Client: The target is the dTTP/UTP pyrophosphatase from Candidatus Cloacimonadota.

Target sequence: MIHRFLENTKVVLASGSDRRRFLLQMMGVKPLVLPSSYAETPNGLPPAEQVIAHASAKARTVQQDLDPDCLVIGADTIVVIDKMILGKPRNAAEAREYLRLLSGRSHWVYTGICLLYKDHVSTGYRRTKVTFDSLTESDIEEYVATEEPMDKAGAYGIQGFGAQFITEIEGCYFNVMGFPLNLFYQLCREVMA

Starting binder: QYTPAEQRLIEIIYALLEYLNELERKAGGSSRHSKAGKENRKIRKALIDLLFKIREINERRQQ

Co-folded model of the target and the binder:
């Protein structure tokens, strides 16, 4: 179990995501949250490779300031539709554009995880298919007004107000939240072996 | 539960860490390897060690 595996380990989450912190806490892990200074830049890679590369860069940037006996967690989440990668919206207008693009369609959510522990590294990703109901302009305006979209890839969250838009998922729910817990546990066993 | 004084101290430490992040972003990523960048990393490490220490103190109080 995650809580026993990590009970004597200093855990650092190299992410400012409240959802990722919450999911770790739900598993009995109390990370120190240190948002990475790494600037996310499109790298032209396929989605799976991009989220792994960004998760790794975030973790390595934070690890440089830590003792080696810390477990450092990096993560990155993107939304993919029509070969477009949708990150966090820069403003409310972009959030509305993303929601119009996703409305009434299916898309993919990718999350990559990188774990660093001493000289060891483990990485992986998950993808999940998410299907939206058709959204009215009123739905989009009311949702953006909550500000919930602004810190989330694709301008939505499955936990909260955005839950009302989703008709189904195929894959891992926690991957859509931004932190696939089963993958995390597998990577923990690998990096600390 | 952190005390109000501990919560305030944690907030101040995170504000200092965010300021250091802003300096690094403005100077570009390679600045971490400069002489000034190495000094800023030592400051960041000390601030992070304080966060761990505050957590340790709080956890011992809860036992």
């Amino acid at each position: 179990m995650i809580h026993r595996f990590l009970e004597n380990t200093k855990v650092v989450l190299a992410s400012g995501s409240d959802r990722r912190r919450f999911l770790l806490q739900m598993m009995g892990v109390k990370p120190l949250v240190l948002p990475s200074s790494y600037a996310e830049t499109p790298n032209g890679l396929p989605p799976a490779e991009q989220v792994i590369a960004h998760a790794s860069a975030k973790a390595r940037t934070v690890q440089q300031d830590l003792d080696p006996d810390c477990l450092v967690i990096g993560a990155d989440t993107i939304v993919v539709i029509d070969k477009m990668i949708l990150g966090k919206p820069r403003n409310a207008a972009e959030a509305r554009e993303y929601l119009r693009l996703l409305s009434g369609r299916s898309h993919w959510v990718y999350t990559g995880i990188c774990l660093l522990y001493k000289d060891h590294v483990s990485t992986g990703y998950r993808r999940t298919k998410v299907t939206f109901d058709s959204l009215t302009e009123s739905d989009i305006e009311e949702y953006v007004a909550t500000e919930e979209p602004m810190d989330k890839a694709g301008a939505y969250g499955i936990q909260g107000f955005g839950a009302q838009f989703i008709t189904e998922i195929e894959g891992c729910y926690f991957n859509v939240m931004g932190f696939p817990l089963n993958l995390f546990y597998q990577l923990c066993r690998e990096v600390m072996a | 539960q952190y005390t109000p004084a501990e919560q305030r101290l944690i907030e101040i430490i995170y504000a200092l860490l965010e300021y250091l992040n802003e300096l690094e972003r403005k100077a570009g990523g390679s600045s971490r390897h400069s002489k000034a960048g190495k000094e800023n990393r030592k400051i960041r490490k000390a601030l992070i060690d304080l966060l761990f220490k505050i957590r340790e103190i709080n956890e011992r109080r809860q036992q």

Consultant: Nothing here is measured; every structure and every effect on binding is a model's prediction.

Client: What does L17A do to the starting binder?

Consultant: Predicted affinity falls. L17, in the binder's first helix, only grazes target L34, yet with alanine the model cannot place the binder reliably. That light contact hardly explains the loss, so leucine may also support the binder's own fold.

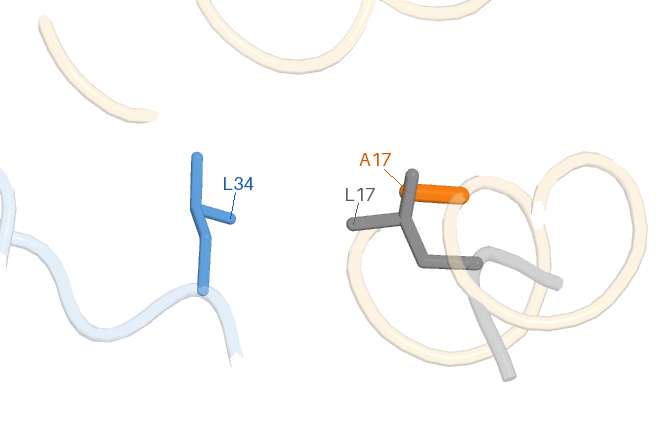
Binder replacement L17A near target L34, with the old side chain gray, the new one orange and target residues blue. Only one of the repeated predictions is pictured each time, with dashes for its possible hydrogen bonds; the discussion ignores those that don't recur across predictions.

Client: What about F52W, in the third helix?

Consultant: Predicted affinity rises. Phenylalanine lies against target K10, L32 and C70; tryptophan keeps K10 and L32 but trades C70 for V12. The larger ring probably covers this mostly hydrophobic patch more fully. The design with W52 becomes the running best.

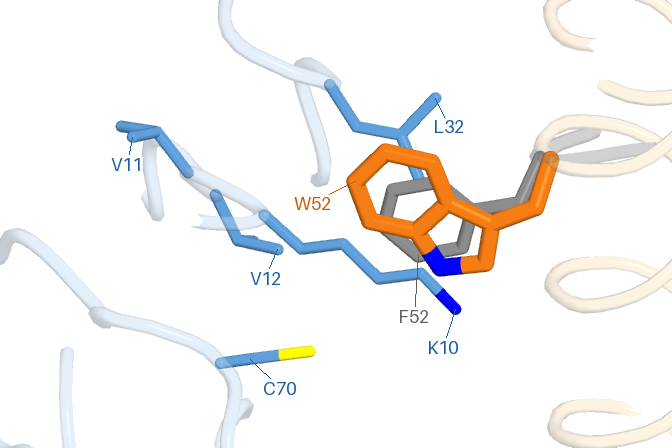
Binder replacement F52W with target K10, V11, V12, L32 and C70.

Client: How do E24Y and I48F fare together?

Consultant: The variant is predicted to bind far worse. In the running best, binder E24 hydrogen-bonds to target S37, and binder I48 nestles against target L34 and L66. The variant has no dependable bound position. Tyrosine could disrupt the hydrogen bond, or phenylalanine could crowd the leucines, but this trial cannot separate the two.

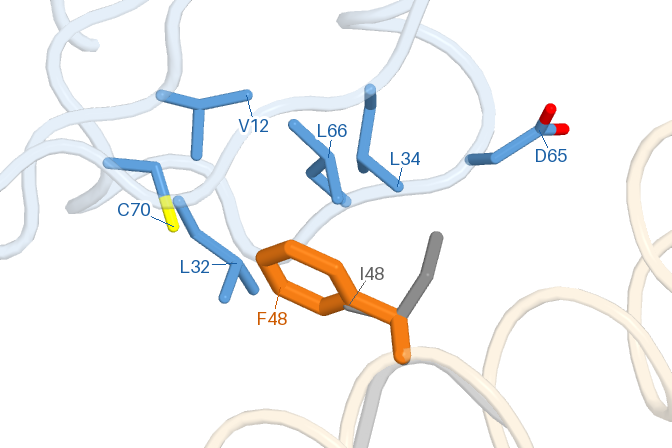
Binder replacement I48F with target V12, L32, L34, D65, L66 and C70.

Client: And L51I, in the third helix?

Consultant: Predicted affinity is lower. Both side chains rest against target L32, so the contacts do not explain the drop. Isoleucine branches closer to the backbone, which may suit the helix or the fit less well. L51 stays.

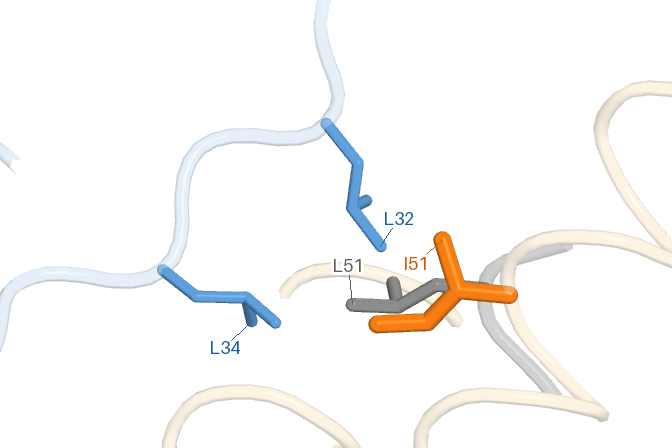
Binder replacement L51I with target L32 and L34.

Client: What happens with N21Y and K45R?

Consultant: Predicted binding is essentially unchanged. Binder N21 touches target S37 and hydrogen-bonds to the backbone of P35; tyrosine instead bonds to target D65, and binder E24 loses its bond to S37. At binder position 45, arginine keeps lysine's salt bridge with target D67, adding contact with D65 and a hydrogen bond to the L66 backbone. Gains and losses may cancel, and neither replacement is kept.

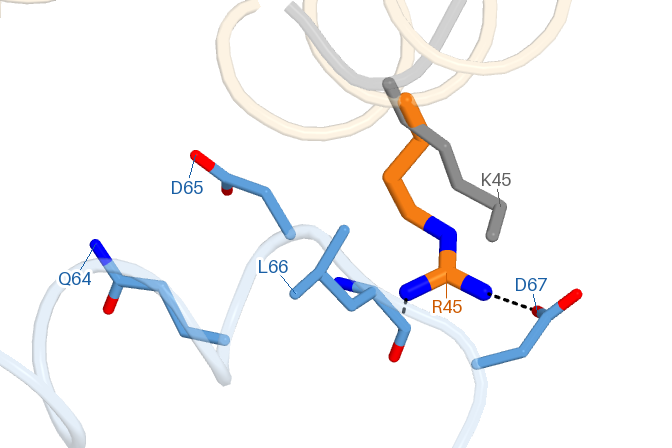
Binder replacement K45R with target Q64, D65, L66 and D67.

Client: What comes of R41F with I48E?

Consultant: Predicted affinity falls sharply, and the binder's placement becomes uncertain. Binder R41 only skims target Q64 and D65, whereas I48 sits against target L34 and L66. Burying a carboxylate among leucines, near acidic D65, is a plausible cause, though R41F may contribute.

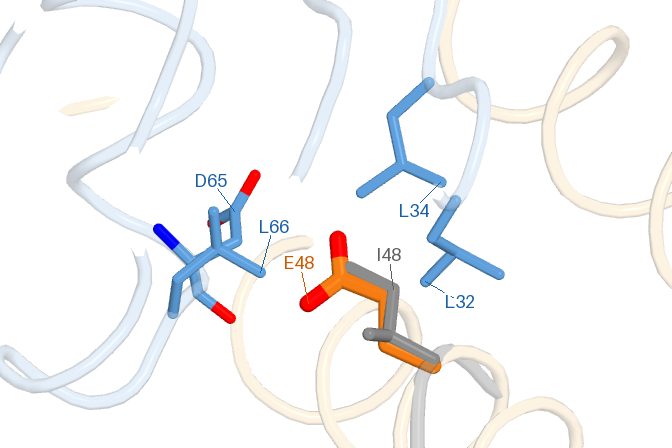
Binder replacement I48E, with the variant laid onto the earlier design's pose, beside target L32, L34, D65 and L66.

Client: How about L17N and L51P?

Consultant: Predicted binding is greatly reduced, with no trustworthy arrangement of the complex. The binder gives up the leucine that brushes target L34 and the one that meets target L32. Asparagine is polar, and proline tends to break a helix, so either could do harm. Both leucines stay.

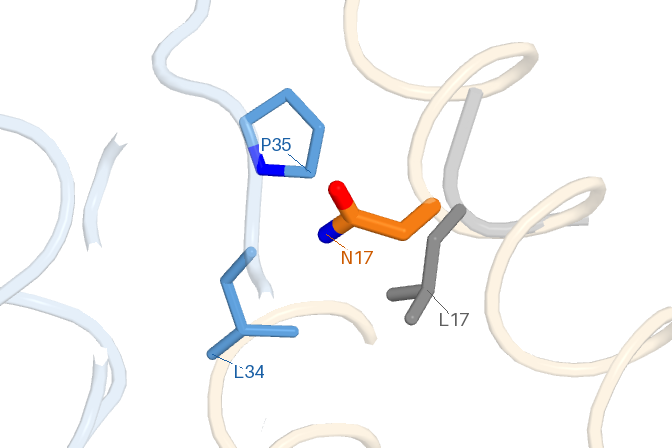
Binder replacement L17N, with the variant laid onto the earlier design's pose, beside target L34 and P35.

Client: What is the effect of K45H plus R55L?

Consultant: Predicted affinity is much lower. At binder position 45, histidine touches target D65 but loses the salt bridge with D67. Binder R55 hydrogen-bonds to the backbone of target K30 and P31, which a leucine side chain cannot do, and L55 makes no lasting contact. Binder I48 also loses target L66, while binder R25 gains contact with target S37. The lost polar links probably outweigh that gain.

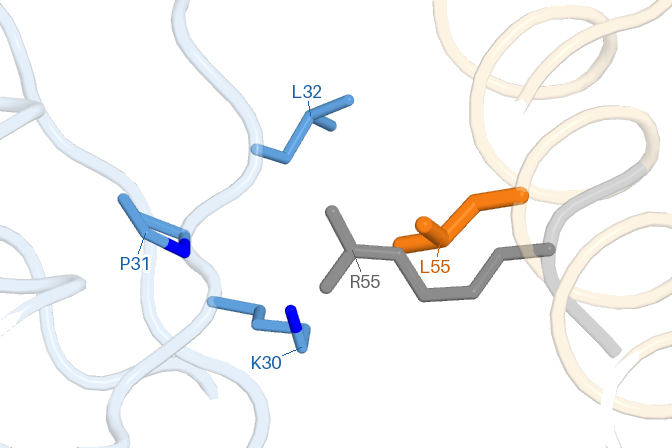
Binder replacement R55L with target K30, P31 and L32.

Client: And R41K together with K45R?

Consultant: This pair is predicted to bind better. Binder K41 skims target Q64 and D65 as arginine did, and binder R45 maintains the salt bridge with target D67. Binder R32 even loses its hydrogen bond to target Q64, so the contacts offer no clear reason for the gain. K45R is never tried alone, and neither replacement can take the credit. Both join W52 in the running best.

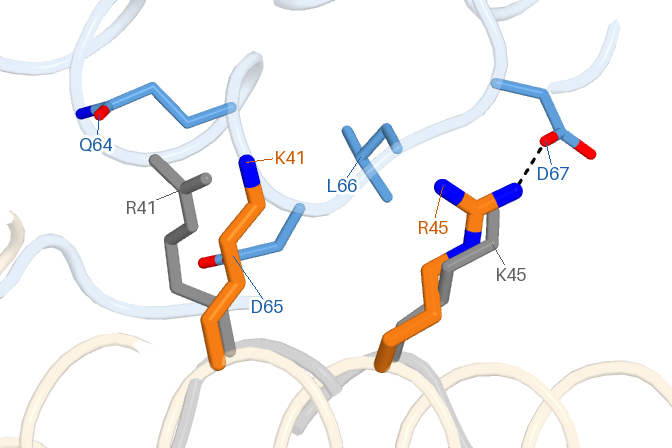
Binder replacements K45R and R41K with target Q64, D65, L66 and D67.

Client: What does R55Q do on its own?

Consultant: Predicted affinity falls. Arginine's hydrogen bonds to the backbone of target K30 and P31 disappear, and glutamine makes only glancing contact with K30 and L32. Glutamine can donate hydrogen bonds, but it is shorter and uncharged, so it likely lacks the reach to engage this loop. R55 is retained.

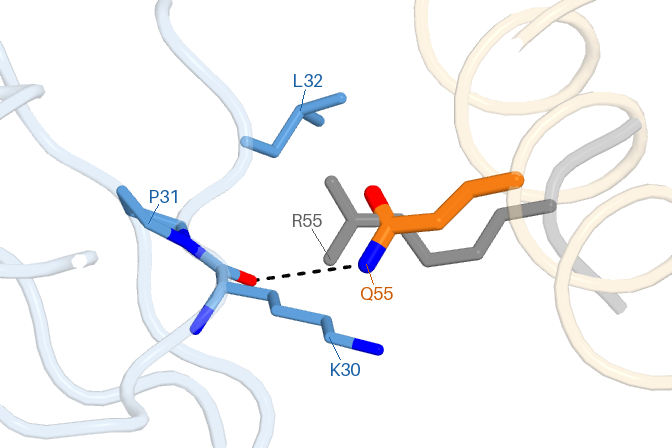
Binder replacement R55Q with target K30, P31 and L32.

Client: Where do R25L and R55T lead?

Consultant: To much lower predicted affinity. In the running best, binder R25 leans on target S37 and binder R55 holds the backbone of target K30 and P31. Without them, the model settles on no convincing complex. Threonine is probably too short for those backbone bonds, though R25L may share the blame.

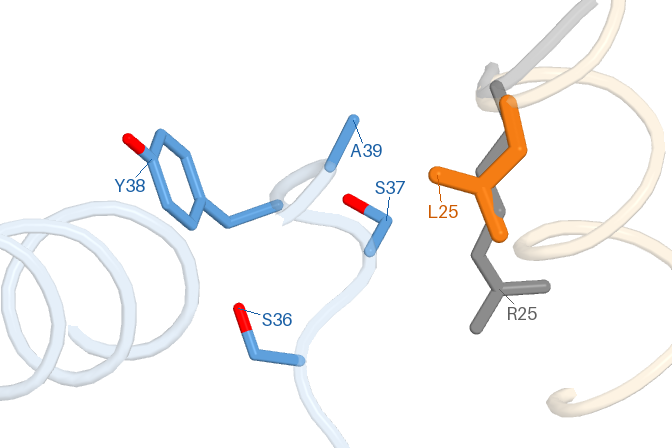
Binder replacement R25L with target S36, S37, Y38 and A39.

Client: What about R44I with R55F?

Consultant: The design is predicted to bind far worse, and where it would sit is unclear. Binder R44 lies against target D65 and forms a salt bridge with it, while R55 bonds to the backbone of target K30 and P31. Neither isoleucine nor phenylalanine offers a charge or a side-chain hydrogen bond, so both are likely mismatches.

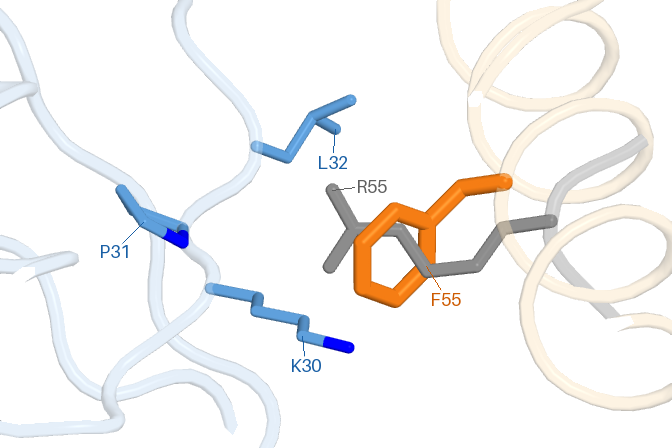
Binder replacement R55F with target K30, P31 and L32.

Client: How does the binder respond to R25H and I48R?

Consultant: Predicted binding is heavily reduced, leaving no reliable docking position. Histidine replaces the arginine beside target S37, and a long, charged arginine replaces the isoleucine against target L34 and L66. Every variant at binder position 48 fares much worse, suggesting a need for a compact hydrophobic residue, although each carries a second replacement.

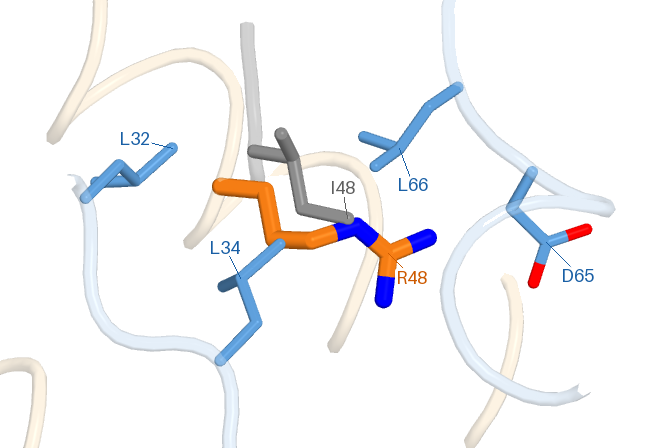
Binder replacement I48R with target L32, L34, D65 and L66.

Client: What do G29P and N58E bring?

Consultant: Predicted binding is improved. At binder position 58, in the third helix, asparagine has no persistent target contact, but glutamate forms a salt bridge with target K30. Binder R55 also comes to rest against K30. Position 29, in the binder's second helix, has no stable target contact before or after, though proline may stiffen the backbone. The charge pairing is a reasonable explanation, but it is not isolated. Both replacements enter the running best.

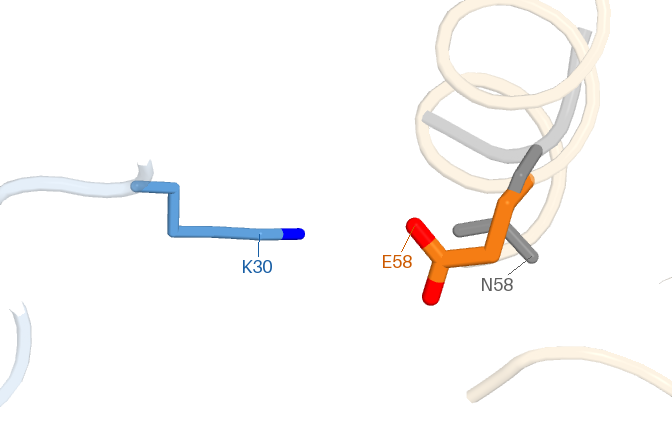
Binder replacement N58E with target K30.

Client: With E58 present, what does R55Q do?

Consultant: Predicted affinity is again lower. Arginine lies along target K30 and bonds to the backbone of K30 and P31, whereas glutamine merely brushes K30 and L32. E58 evidently does not make those bonds dispensable, and R55 stays.

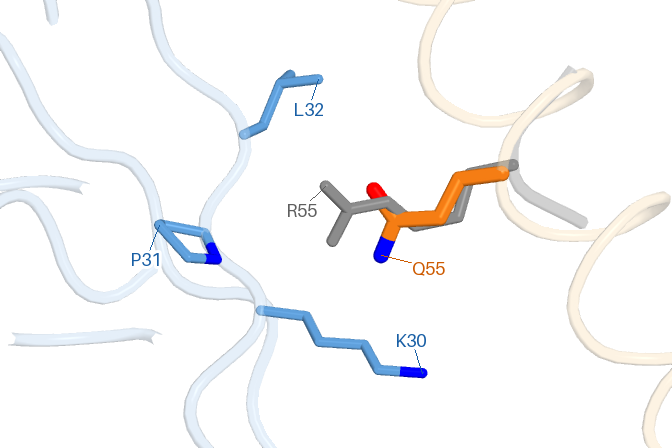
Binder replacement R55Q with target K30, P31 and L32.

Client: Which design is best overall?

Consultant: The one carrying G29P, R41K, K45R, F52W and N58E. It is predicted to bind far better than the starting binder, and its interface is modelled with confidence.

Final sequence: QYTPAEQRLIEIIYALLEYLNELERKAGPSSRHSKAGKENKKIRRALIDLLWKIREIEERRQQ

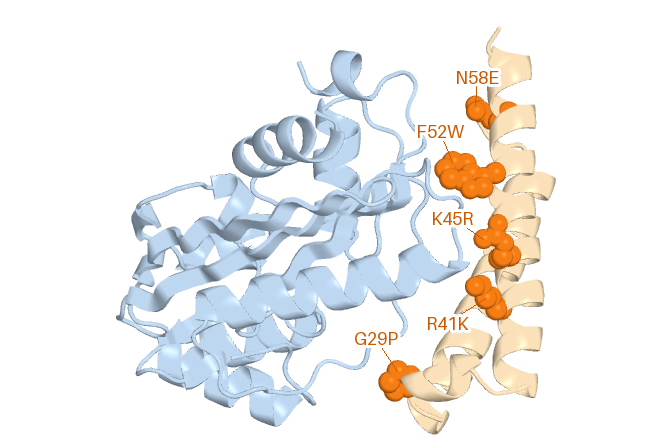
The whole final complex, with the target pale blue, the binder pale orange and side chains that differ from the start as orange spheres.

Client: So what does this target want from a binder?

Consultant: The predictions favor a hydrophobic center bordered by matched charges and hydrogen bonds. In the center, binder I48 meets target L34 and L66, binder L51 meets L32, and binder W52 covers K10, V12 and L32. Tryptophan does better than phenylalanine at 52, and leucine better than isoleucine at 51. Binder L17 matters despite its light contact.

On one side, target D65 and D67 are met by positive side chains: binder R32 and R44 pair with D65, and R45 with D67. On another, the backbone of target K30 and P31 favors a long hydrogen-bond donor, binder R55, while binder E58 pairs with K30's charge. In the first helix, binder Y14 bonds to the backbone of target V33, though it is never varied, and binder N21, E24 and R25 gather around target S37.

The predictions argue against shortening L17 or replacing R55, even with glutamine. With less certainty, since these changes come in pairs, they also disfavor a charge or an aromatic ring at binder position 48, proline at 51, and loss of the positive charge at 44 or 45.